# A minibinder against a Bacteroidales restriction endonuclease S subunit

The surface this binder covers runs along one target helix, where leucines, isoleucines and a phenylalanine lie among charged and polar side chains. It continues onto a neighbouring helical stretch and the start of the chain. The target is subunit S of a Bacteroidales restriction endonuclease, possibly just one domain of it, and the binder is a three-helix protein of 64 residues.

Target sequence: MRFPEFKGEWKKKHLSELVGDIKDRISTSSLSVDNYVSTENILQNFQGVTLATSLPHNTNVTAFRKDDILFSNIRPYLKKIWYASYDGGCSTDVFVFRNSGMCSAMFLYHLIANDKFINYVMLGTKGTKMPRGDKQQIIQYVVYLPSKLEQNKIATFLSLLDSRIEAQIKIIEKYKSLIKGIRYYILEESTHYNYLGNLCDIIKGHQVNLDNLLKHGKYGAV

Starting binder: MEKISLEEFRRIVKLYAENLPKMSEEEALERLDELAQFAVDNGLSPEEYAPVLFSESKDFFFGN

This is the structural model for those sequences.
């Protein structure tokens, strides 16, 4: 199903029609850990990037730009795909997909940052312990494109959801760290018992909201 | 507390995803927050529930 204001057929395309060939190079002397990307610092499961721990010295690497899509070609099942939010350099084991202008760059990201794409890449891999994708097979991946207006709406919406999920994961990790610290503190001093009780009440309040969602919002719409 | 199966959680998220085109952005985010909290309250870790949340919205738009 699709947003109700949109009609018309989605048009079949190959990835090779949507992306350009990247030949840009950049010296590592102009880079730092803030803008160098290797397979190690692209996070699994489409979760972005972290800071590089180091970068190659005295060499040239692939240059990437904001809005490029970076794909780690080592063990593609790890789902290391990143929509670049800045310019930088990346290792040769990272493929760079640059939108040719035929579709929305963010829409292209969501077409690629997808289990269907990963499964397709895995069909063409070579190697047993560290399978690598075949670029010539990868660029033949079939996609379907709606109008650019629909592409933008879908891409904006999915990106908003992805950002919210990432923010929630961070919140949950903060609560885990806080609870761990409170447990340690309680084992040392019993006078902090009331603080732990208050934190538990906050967590329980969220459960009540989900129950109301399941009863009143979702099942009513079906 | 009984842990929800990942299959049952996926079924709930599919129902959410089927209704996405009828929701405002604000509604979709509120329901997503509630799904994530529901997953936590029912014993799922971020490593278990987050892939389901990421994938089911995309499968709805791109799967068929």
């Amino acid at each position: 199903m699709r947003f109700p204001e949109f009609k018309g057929e989605w048009k079949k395309k190959h990835l090779s029609e949507l992306v350009g060939d990247i030949k840009d190079r950049i010296s590592t002397s102009s880079l730092s850990v803030d803008n160098y990307v290797s397979t190690e610092n692209i996070l699994q499961n489409f979760q972005g990037v972290t800071l590089a721990t180091s970068l190659p010295h005295n060499t040239n690497v692939t240059a990437f730009r904001k809005d490029d899509i970076l794909f780690s070609n080592i063990r593609p099942y790890l789902k290391k795909i990143w929509y670049a939010s800045y310019d930088g350099g990346c290792s040769t084991d990272v493929f760079v997909f640059r939108n040719s202008g035929m579709c929305s760059a963010m829409f292209l990201y969501h077409l690629i940052a997808n289990d269907k794409f990963i499964n397709y890449v895995m069909l063409g891999t070579k190697g047993t312990k560290m399978p690598r994708g075949d670029k010539q097979q990868i660029i033949q991946y079939v996609v379907y494109l709606p109008s650019k207006l629909e592409q933008n709406k879908i891409a904006t919406f999915l990106s908003l959801l992805d950002s919210r999920i990432e923010a929630q994961i961070k919140i949950i990790e903060k609560y885990k760290s806080l609870i761990k610290g409170i447990r340690y503190y309680i084992l040392e001093e019993s006078t902090h018992y009331n603080y732990l009780g208050n934190l538990c009440d906050i967590i329980k309040g969220h459960q009540v909201n989900l129950d109301n969602l399941l009863k009143h919002g979702k099942y009513g719409a079906v | 507390m009984e842990k929800i199966s990942l299959e049952e959680f996926r079924r709930i998220v599919k129902l959410y995803a089927e209704n996405l085109p009828k929701m405002s952005e604000e509604e979709a985010l509120e329901r997503l927050d509630e799904l994530a909290q529901f997953a936590v309250d029912n014993g799922l870790s971020p490593e278990e529930y987050a892939p389901v949340l990421f994938s089911e919205s995309k499968d709805f738009f791109f799967g068929n």

All structures and binding effects here come from model predictions, so experiments might show something different. Each variant makes one replacement in the current lead, which at first is the starting binder.

## 1. Asp33Gly

The change is Asp33Gly, and the binder's predicted hold on the target is far looser. Asp33, in the binder's second helix, forms a salt bridge with target Arg164 and a hydrogen bond to Gln168. Glycine can supply neither, and it also tends to destabilize helices. The variant cannot be placed on the target with any confidence, so either effect could be responsible. Asp33 stays.

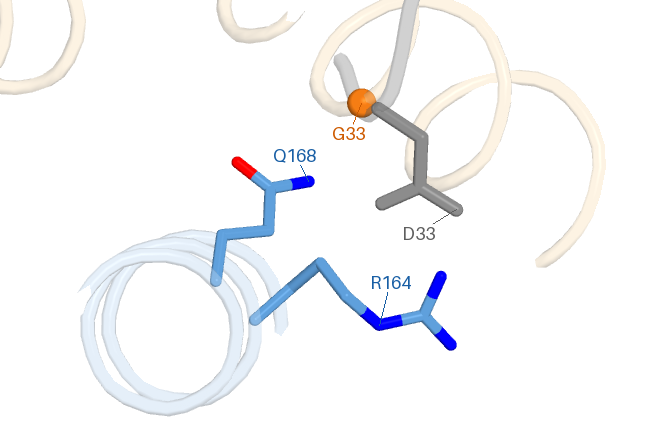
Asp33Gly near target Arg164 and Gln168, with the variant laid onto the earlier pose, the old side chain in gray, the new residue in orange and target residues in blue. Throughout, dashed lines are the polar contacts of just the one model drawn; the text follows the consensus of the predictions, so the two can differ.

## 2. Phe62Leu

With Phe62Leu, the computed affinity stays about where it was. Phe62, in the third helix, sits among target Trp10, Phe107, His110, Leu111, Ile154 and Leu158, a largely hydrophobic pocket. Leucine no longer reaches Trp10 or Ile154 but keeps the rest. Elsewhere, binder Asp33 loses its close packing with Arg164. A smaller nonpolar group apparently fills enough of the pocket, but it offers no gain and the lead keeps phenylalanine.

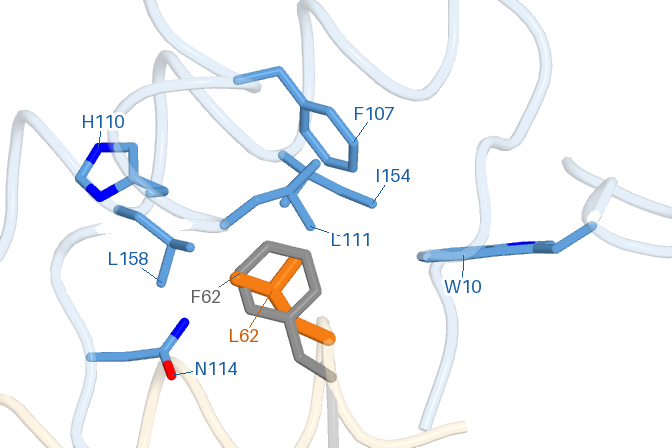
Phe62Leu among target Trp10, Phe107, His110, Leu111, Ile154 and Leu158.

## 3. Phe54Tyr

The Phe54Tyr mutant is expected to bind much as the current lead does. Phe54, also in the third helix, lies against target Asp162, Ile165 and Glu166, fairly acidic surroundings for a hydrophobic ring. Tyrosine keeps Asp162 and Ile165 and lets go of Glu166. Its hydroxyl finds no hydrogen-bond partner on the target, which may be why little changes. It is not adopted.

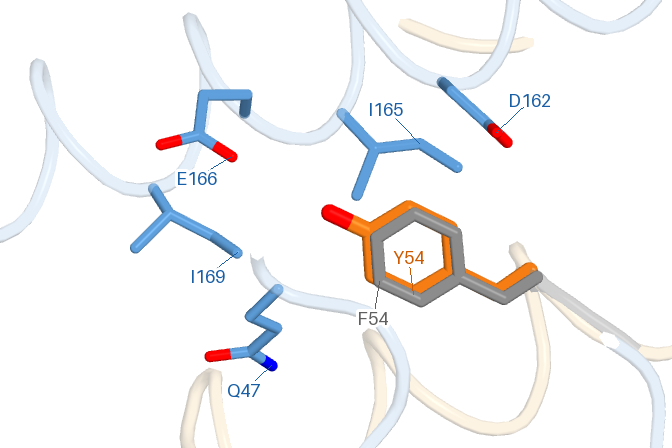
Phe54Tyr beside target Asp162, Ile165 and Glu166.

## 4. Glu25Met

The binder is altered by Glu25Met, and its modelled grip loosens. Glu25, in the second helix, rests against target Phe157 and Leu160. Methionine would seem to suit those nonpolar neighbours, and it touches both. The losses come elsewhere: binder Leu20 leaves Leu161, Leu29 leaves Leu160, and Lys58 loses its hydrogen bond to His110. The replacement may disturb how the binder seats, though the local contacts do not show how. Glu25 is retained.

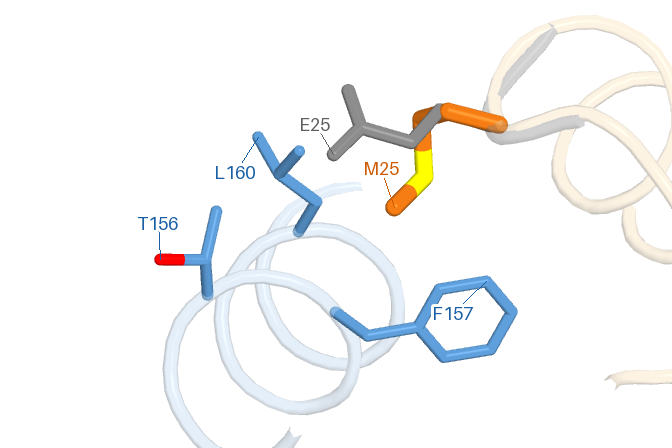
Glu25Met next to target Phe157 and Leu160.

## 5. Ala50Tyr

Against this target, Ala50Tyr makes for a worse binder in the prediction. Ala50, in the third helix, touches target Ile169. Tyrosine extends that contact to Ile165 and hydrogen-bonds to the backbone of Gln168 and Ile169. Meanwhile, packing is lost between binder Asp33 and Arg164, Pro46 and Ile169, and Tyr49 and Ile172. I infer that the ring makes its own contacts by propping its neighbours away from the target. The lead keeps alanine.

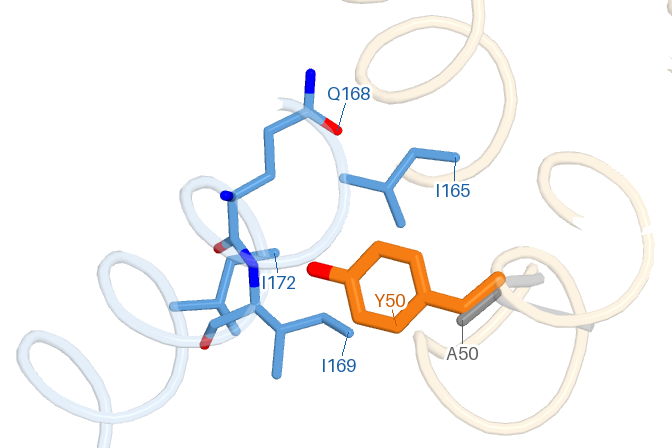
Ala50Tyr beside target Ile165, Gln168, Ile169 and Ile172.

## 6. Phe54Arg

Given Phe54Arg, the binder is predicted to bind better. Of the phenylalanine's partners, target Asp162, Ile165 and Glu166, arginine keeps only Ile165. The binder shifts, and its Phe60 gains a main-chain hydrogen bond with target Met1. Binder Leu20 and Leu29 both leave Leu161, and Lys58 loses its salt bridge with Asp162.

A positive charge plausibly suits this acidic patch better than either aromatic ring. Arg54 forms no salt bridge in this model, however, so the gain may owe as much to the new pose. This variant becomes the current lead.

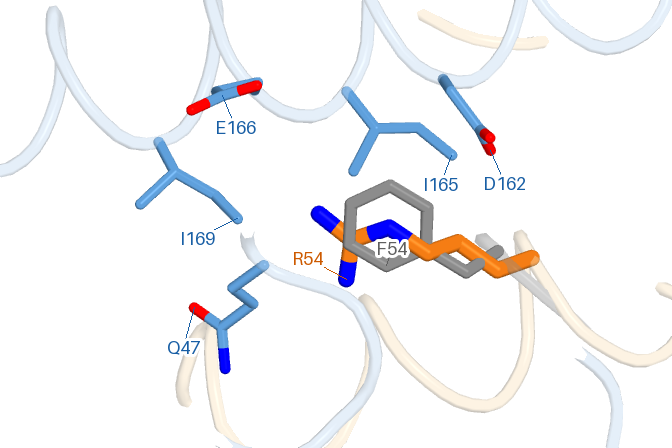
Phe54Arg near target Asp162, Ile165 and Glu166.

## 7. Glu25Asn

Now the change is Glu25Asn, and the predicted hold is neither tighter nor looser. The shorter side chain keeps target Leu160 and gives up Phe157, while binder Leu29 recovers its contact with Leu161. Asparagine removes the negative charge just as methionine does, so charge loss alone is unlikely to explain the methionine result. A polar residue may simply sit better here. The lead continues with Glu25.

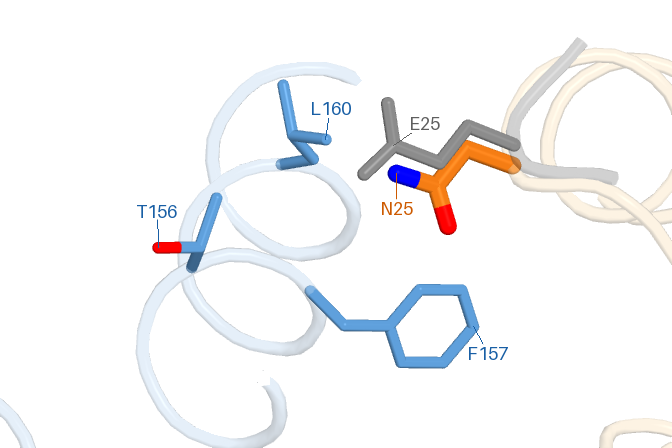
Glu25Asn next to target Phe157 and Leu160.

## 8. Phe61Leu

With Phe61Leu, the modelled affinity is essentially unchanged. Phe61, in the third helix, nestles among target Phe3, Ile154, Phe157 and Leu158. Leucine reaches only Phe3 and Leu158, the pose moves, and binder Phe60 loses its main-chain bond with Met1. The contacts do not explain why this costs so little, although the site does remain hydrophobic. Phe61 stays.

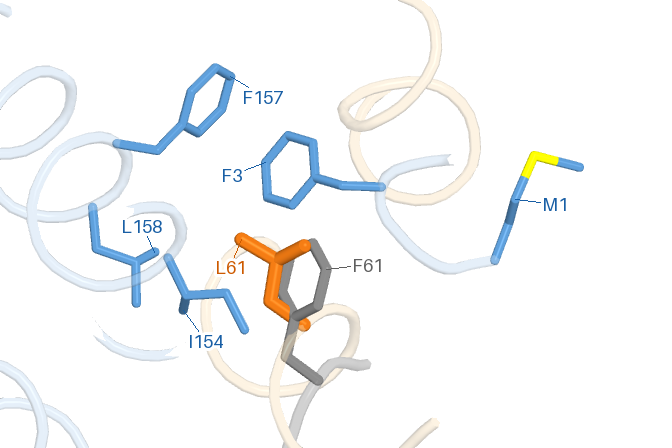
Phe61Leu among target Phe3, Ile154, Phe157 and Leu158.

## 9. Lys58Gln

The Lys58Gln mutant should, by prediction, bind more avidly than the current lead. Lys58, in the third helix, lies against target His110 and Leu158 and hydrogen-bonds to the Ala113 backbone. Glutamine preserves the Leu158 contact and the Ala113 bond, and adds hydrogen bonds to the His110 backbone and to Asn114, against which it also rests. Binder Arg54 comes away from Ile165.

An amide can both donate and accept hydrogen bonds, which probably suits this polar niche better than a lysine that has already lost its salt bridge. Gln58 joins Arg54 in the lead.

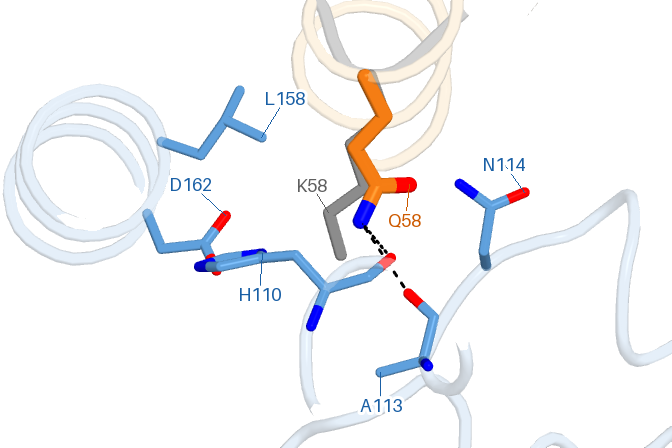
Lys58Gln beside target His110, Ala113, Asn114 and Leu158.

## 10. Phe62Trp

Altering the binder by Phe62Trp loosens its computed grip. Tryptophan still meets target Trp10, Phe107, His110, Leu111 and Leu158, but loses Ile154 and the bond that the Phe62 backbone makes to Lys116 in this lead. Nearby, binder Gln58 loses its hydrogen bond to Asn114. New contacts from the second helix, Leu32 and Ala36 to target Gln168 and Leu35 to Leu213, do not compensate. Since leucine is tolerated here, the pocket seems to forgive a smaller occupant more readily than a larger one. Phe62 remains.

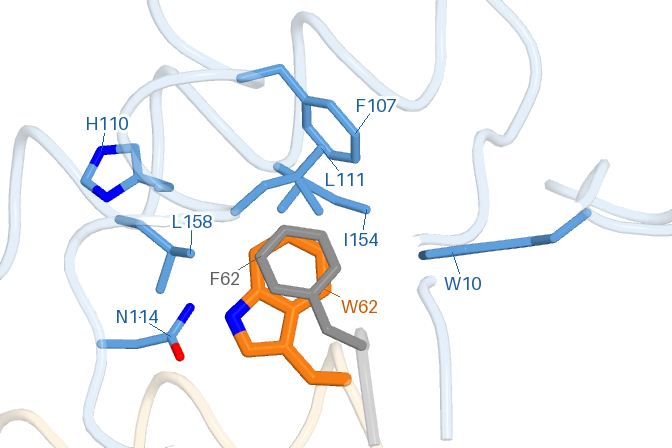
Phe62Trp among target Trp10, Phe107, His110, Leu111, Asn114, Ile154 and Leu158.

## 11. Leu29Trp

Leu29Trp makes for a far worse predicted binder. Leu29, in the second helix, contacts target Leu160 and Arg164. Tryptophan keeps both and spreads onto Phe157 and Leu161, but binder Glu25 loses Phe157 and Leu160, and Ala28 loses Phe157. The indole seems to act as a wedge, taking over surface that the preceding turn of helix would otherwise cover. The lead keeps leucine.

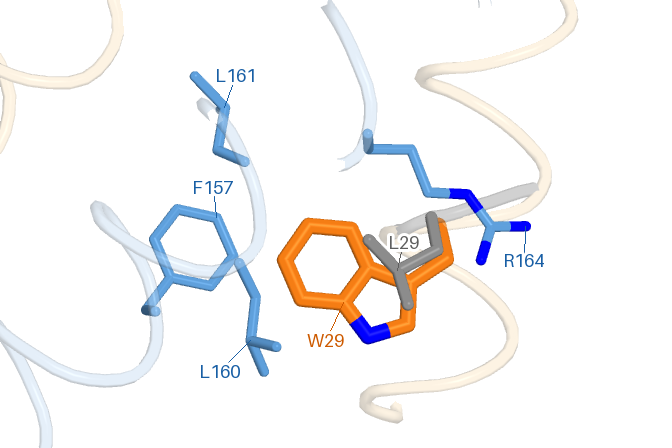
Leu29Trp beside target Phe157, Leu160, Leu161 and Arg164, with the old binder laid onto the new pose.

## 12. Phe60Val

If the binder is given Phe60Val, the model expects it to bind better. At this third-helix position, both residues touch target Met1 and share a main-chain hydrogen bond with it. What changes is the pose: in the first helix, binder Leu20 regains Leu161 and Pro21 now reaches Met1. The smaller side chain may let the binder settle closer to the target's N-terminus. Val60 is carried forward with Arg54 and Gln58.

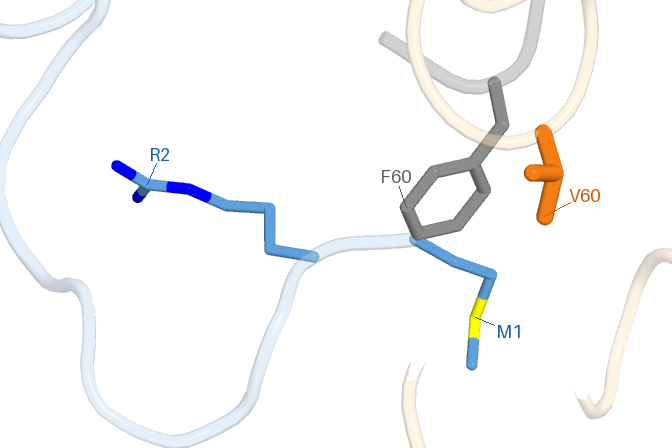
Phe60Val next to target Met1 and Arg2.

## 13. Gln37Asn

For Gln37Asn, the predicted effect on the binder's hold is negligible. Gln37, in the second helix, only grazes target Gln207, and the shorter asparagine brushes Gln168 instead. Neither amide is firmly engaged, as one might expect at the rim of an interface. The lead is unchanged.

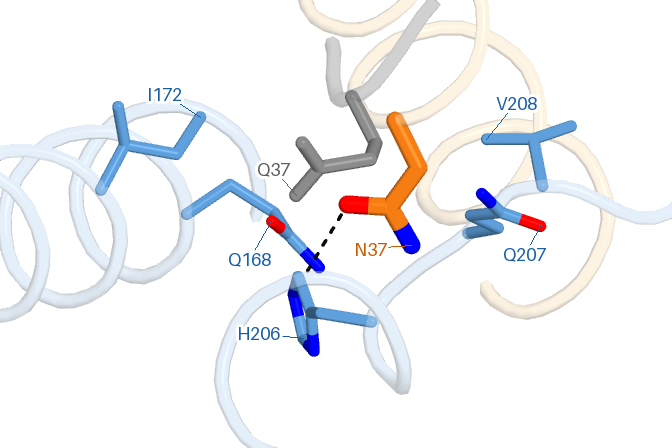
Gln37Asn near target Gln168 and Gln207.

## 14. Val60Tyr

With Val60Tyr, the predicted affinity falls. Tyrosine retains both the side-chain contact and the main-chain bond with target Met1. However, binder Leu20 loses Leu161 and Pro21 loses Met1, undoing the gains that came with valine, and Arg54 loses a contact it now makes with Ala113. Both aromatic residues do worse than valine here, which suggests that bulk at this position hinders seating elsewhere. Val60 stays.

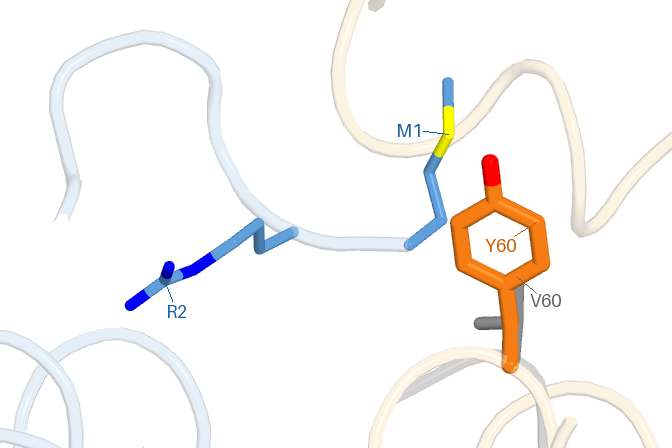
Val60Tyr next to target Met1 and Arg2.

## 15. Ser57Gly

The Ser57Gly mutant is predicted to bind about as well as the current lead. Ser57, in the third helix, makes only glancing contact with target Leu158 and Leu161, and glycine just brushes Leu158. Binder Leu20 again leaves Leu161, this time without evident cost, so that contact alone is unlikely to decide the outcomes at position 60. Serine is kept.

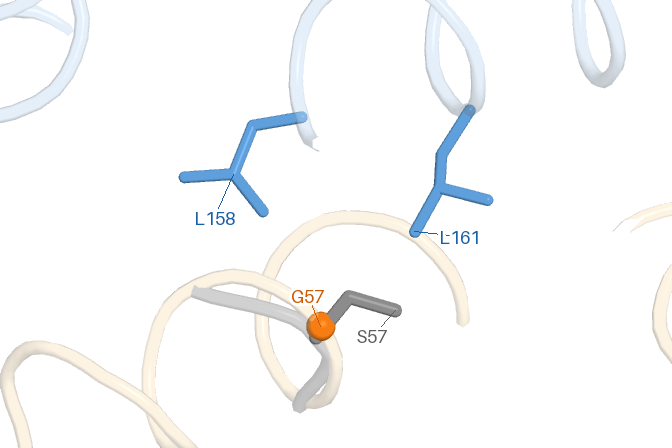
Ser57Gly near target Leu158 and Leu161.

## 16. Met23Ile

The binder is altered by Met23Ile, and its modelled grip remains much as it was. Position 23 lies in the loop between the first two helices, where neither residue touches the target consistently. Elsewhere, the binder's Phe62 backbone picks up a hydrogen bond to Lys116, while Leu20 loses Leu161. These look like minor adjustments, and the replacement is not adopted.

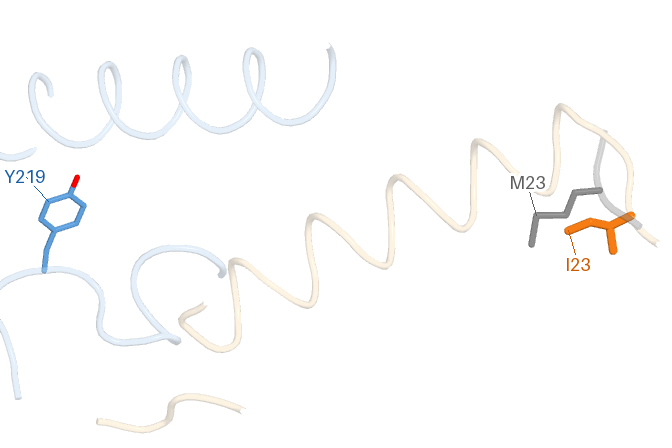
Met23Ile with target Tyr219.

## What this target wants from a binder

The best design carries Phe54Arg, Lys58Gln and Phe60Val. It is predicted to bind far better than the starting binder, and its interface is modelled with confidence. In this final model, Arg54 does form a salt bridge with target Asp162, while resting against Phe46 and Ala113 and hydrogen-bonding to the Ala113 backbone.

Final binder: MEKISLEEFRRIVKLYAENLPKMSEEEALERLDELAQFAVDNGLSPEEYAPVLRSESQDVFFGN

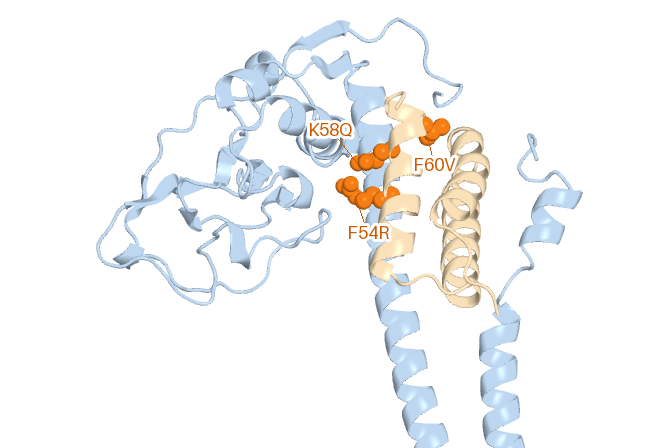
The final complex, with the target in pale blue, the binder in pale orange and the side chains that differ from the start as orange spheres.

The predictions favor a hydrophobic core of moderate-sized side chains. Binder Leu20, Ala28, Leu29, Leu32, Pro46 and Leu53 cover the target helix from Phe157 to Ile169, although of these only Leu29 is tested. Phe61 and Phe62 occupy the nonpolar sites around target Phe3, Trp10, Phe107 and Leu158, and leucine is tolerated at either position individually.

Around that core, they favor well-matched polar groups: Asp33 opposite target Arg164, Arg54 by Asp162, and a glutamine at 58 bonding to His110, Ala113 and Asn114. Position 60 does best with a compact valine beside target Met1, and position 25 takes glutamate or asparagine. Positions 23, 37 and 57 seem indifferent to the modest replacements tried.

The models argue against glycine at 33, methionine at 25 and, most consistently, added aromatic bulk at 29, 50, 60 or 62. On this surface, a large ring can make good contacts of its own while costing other binder residues theirs.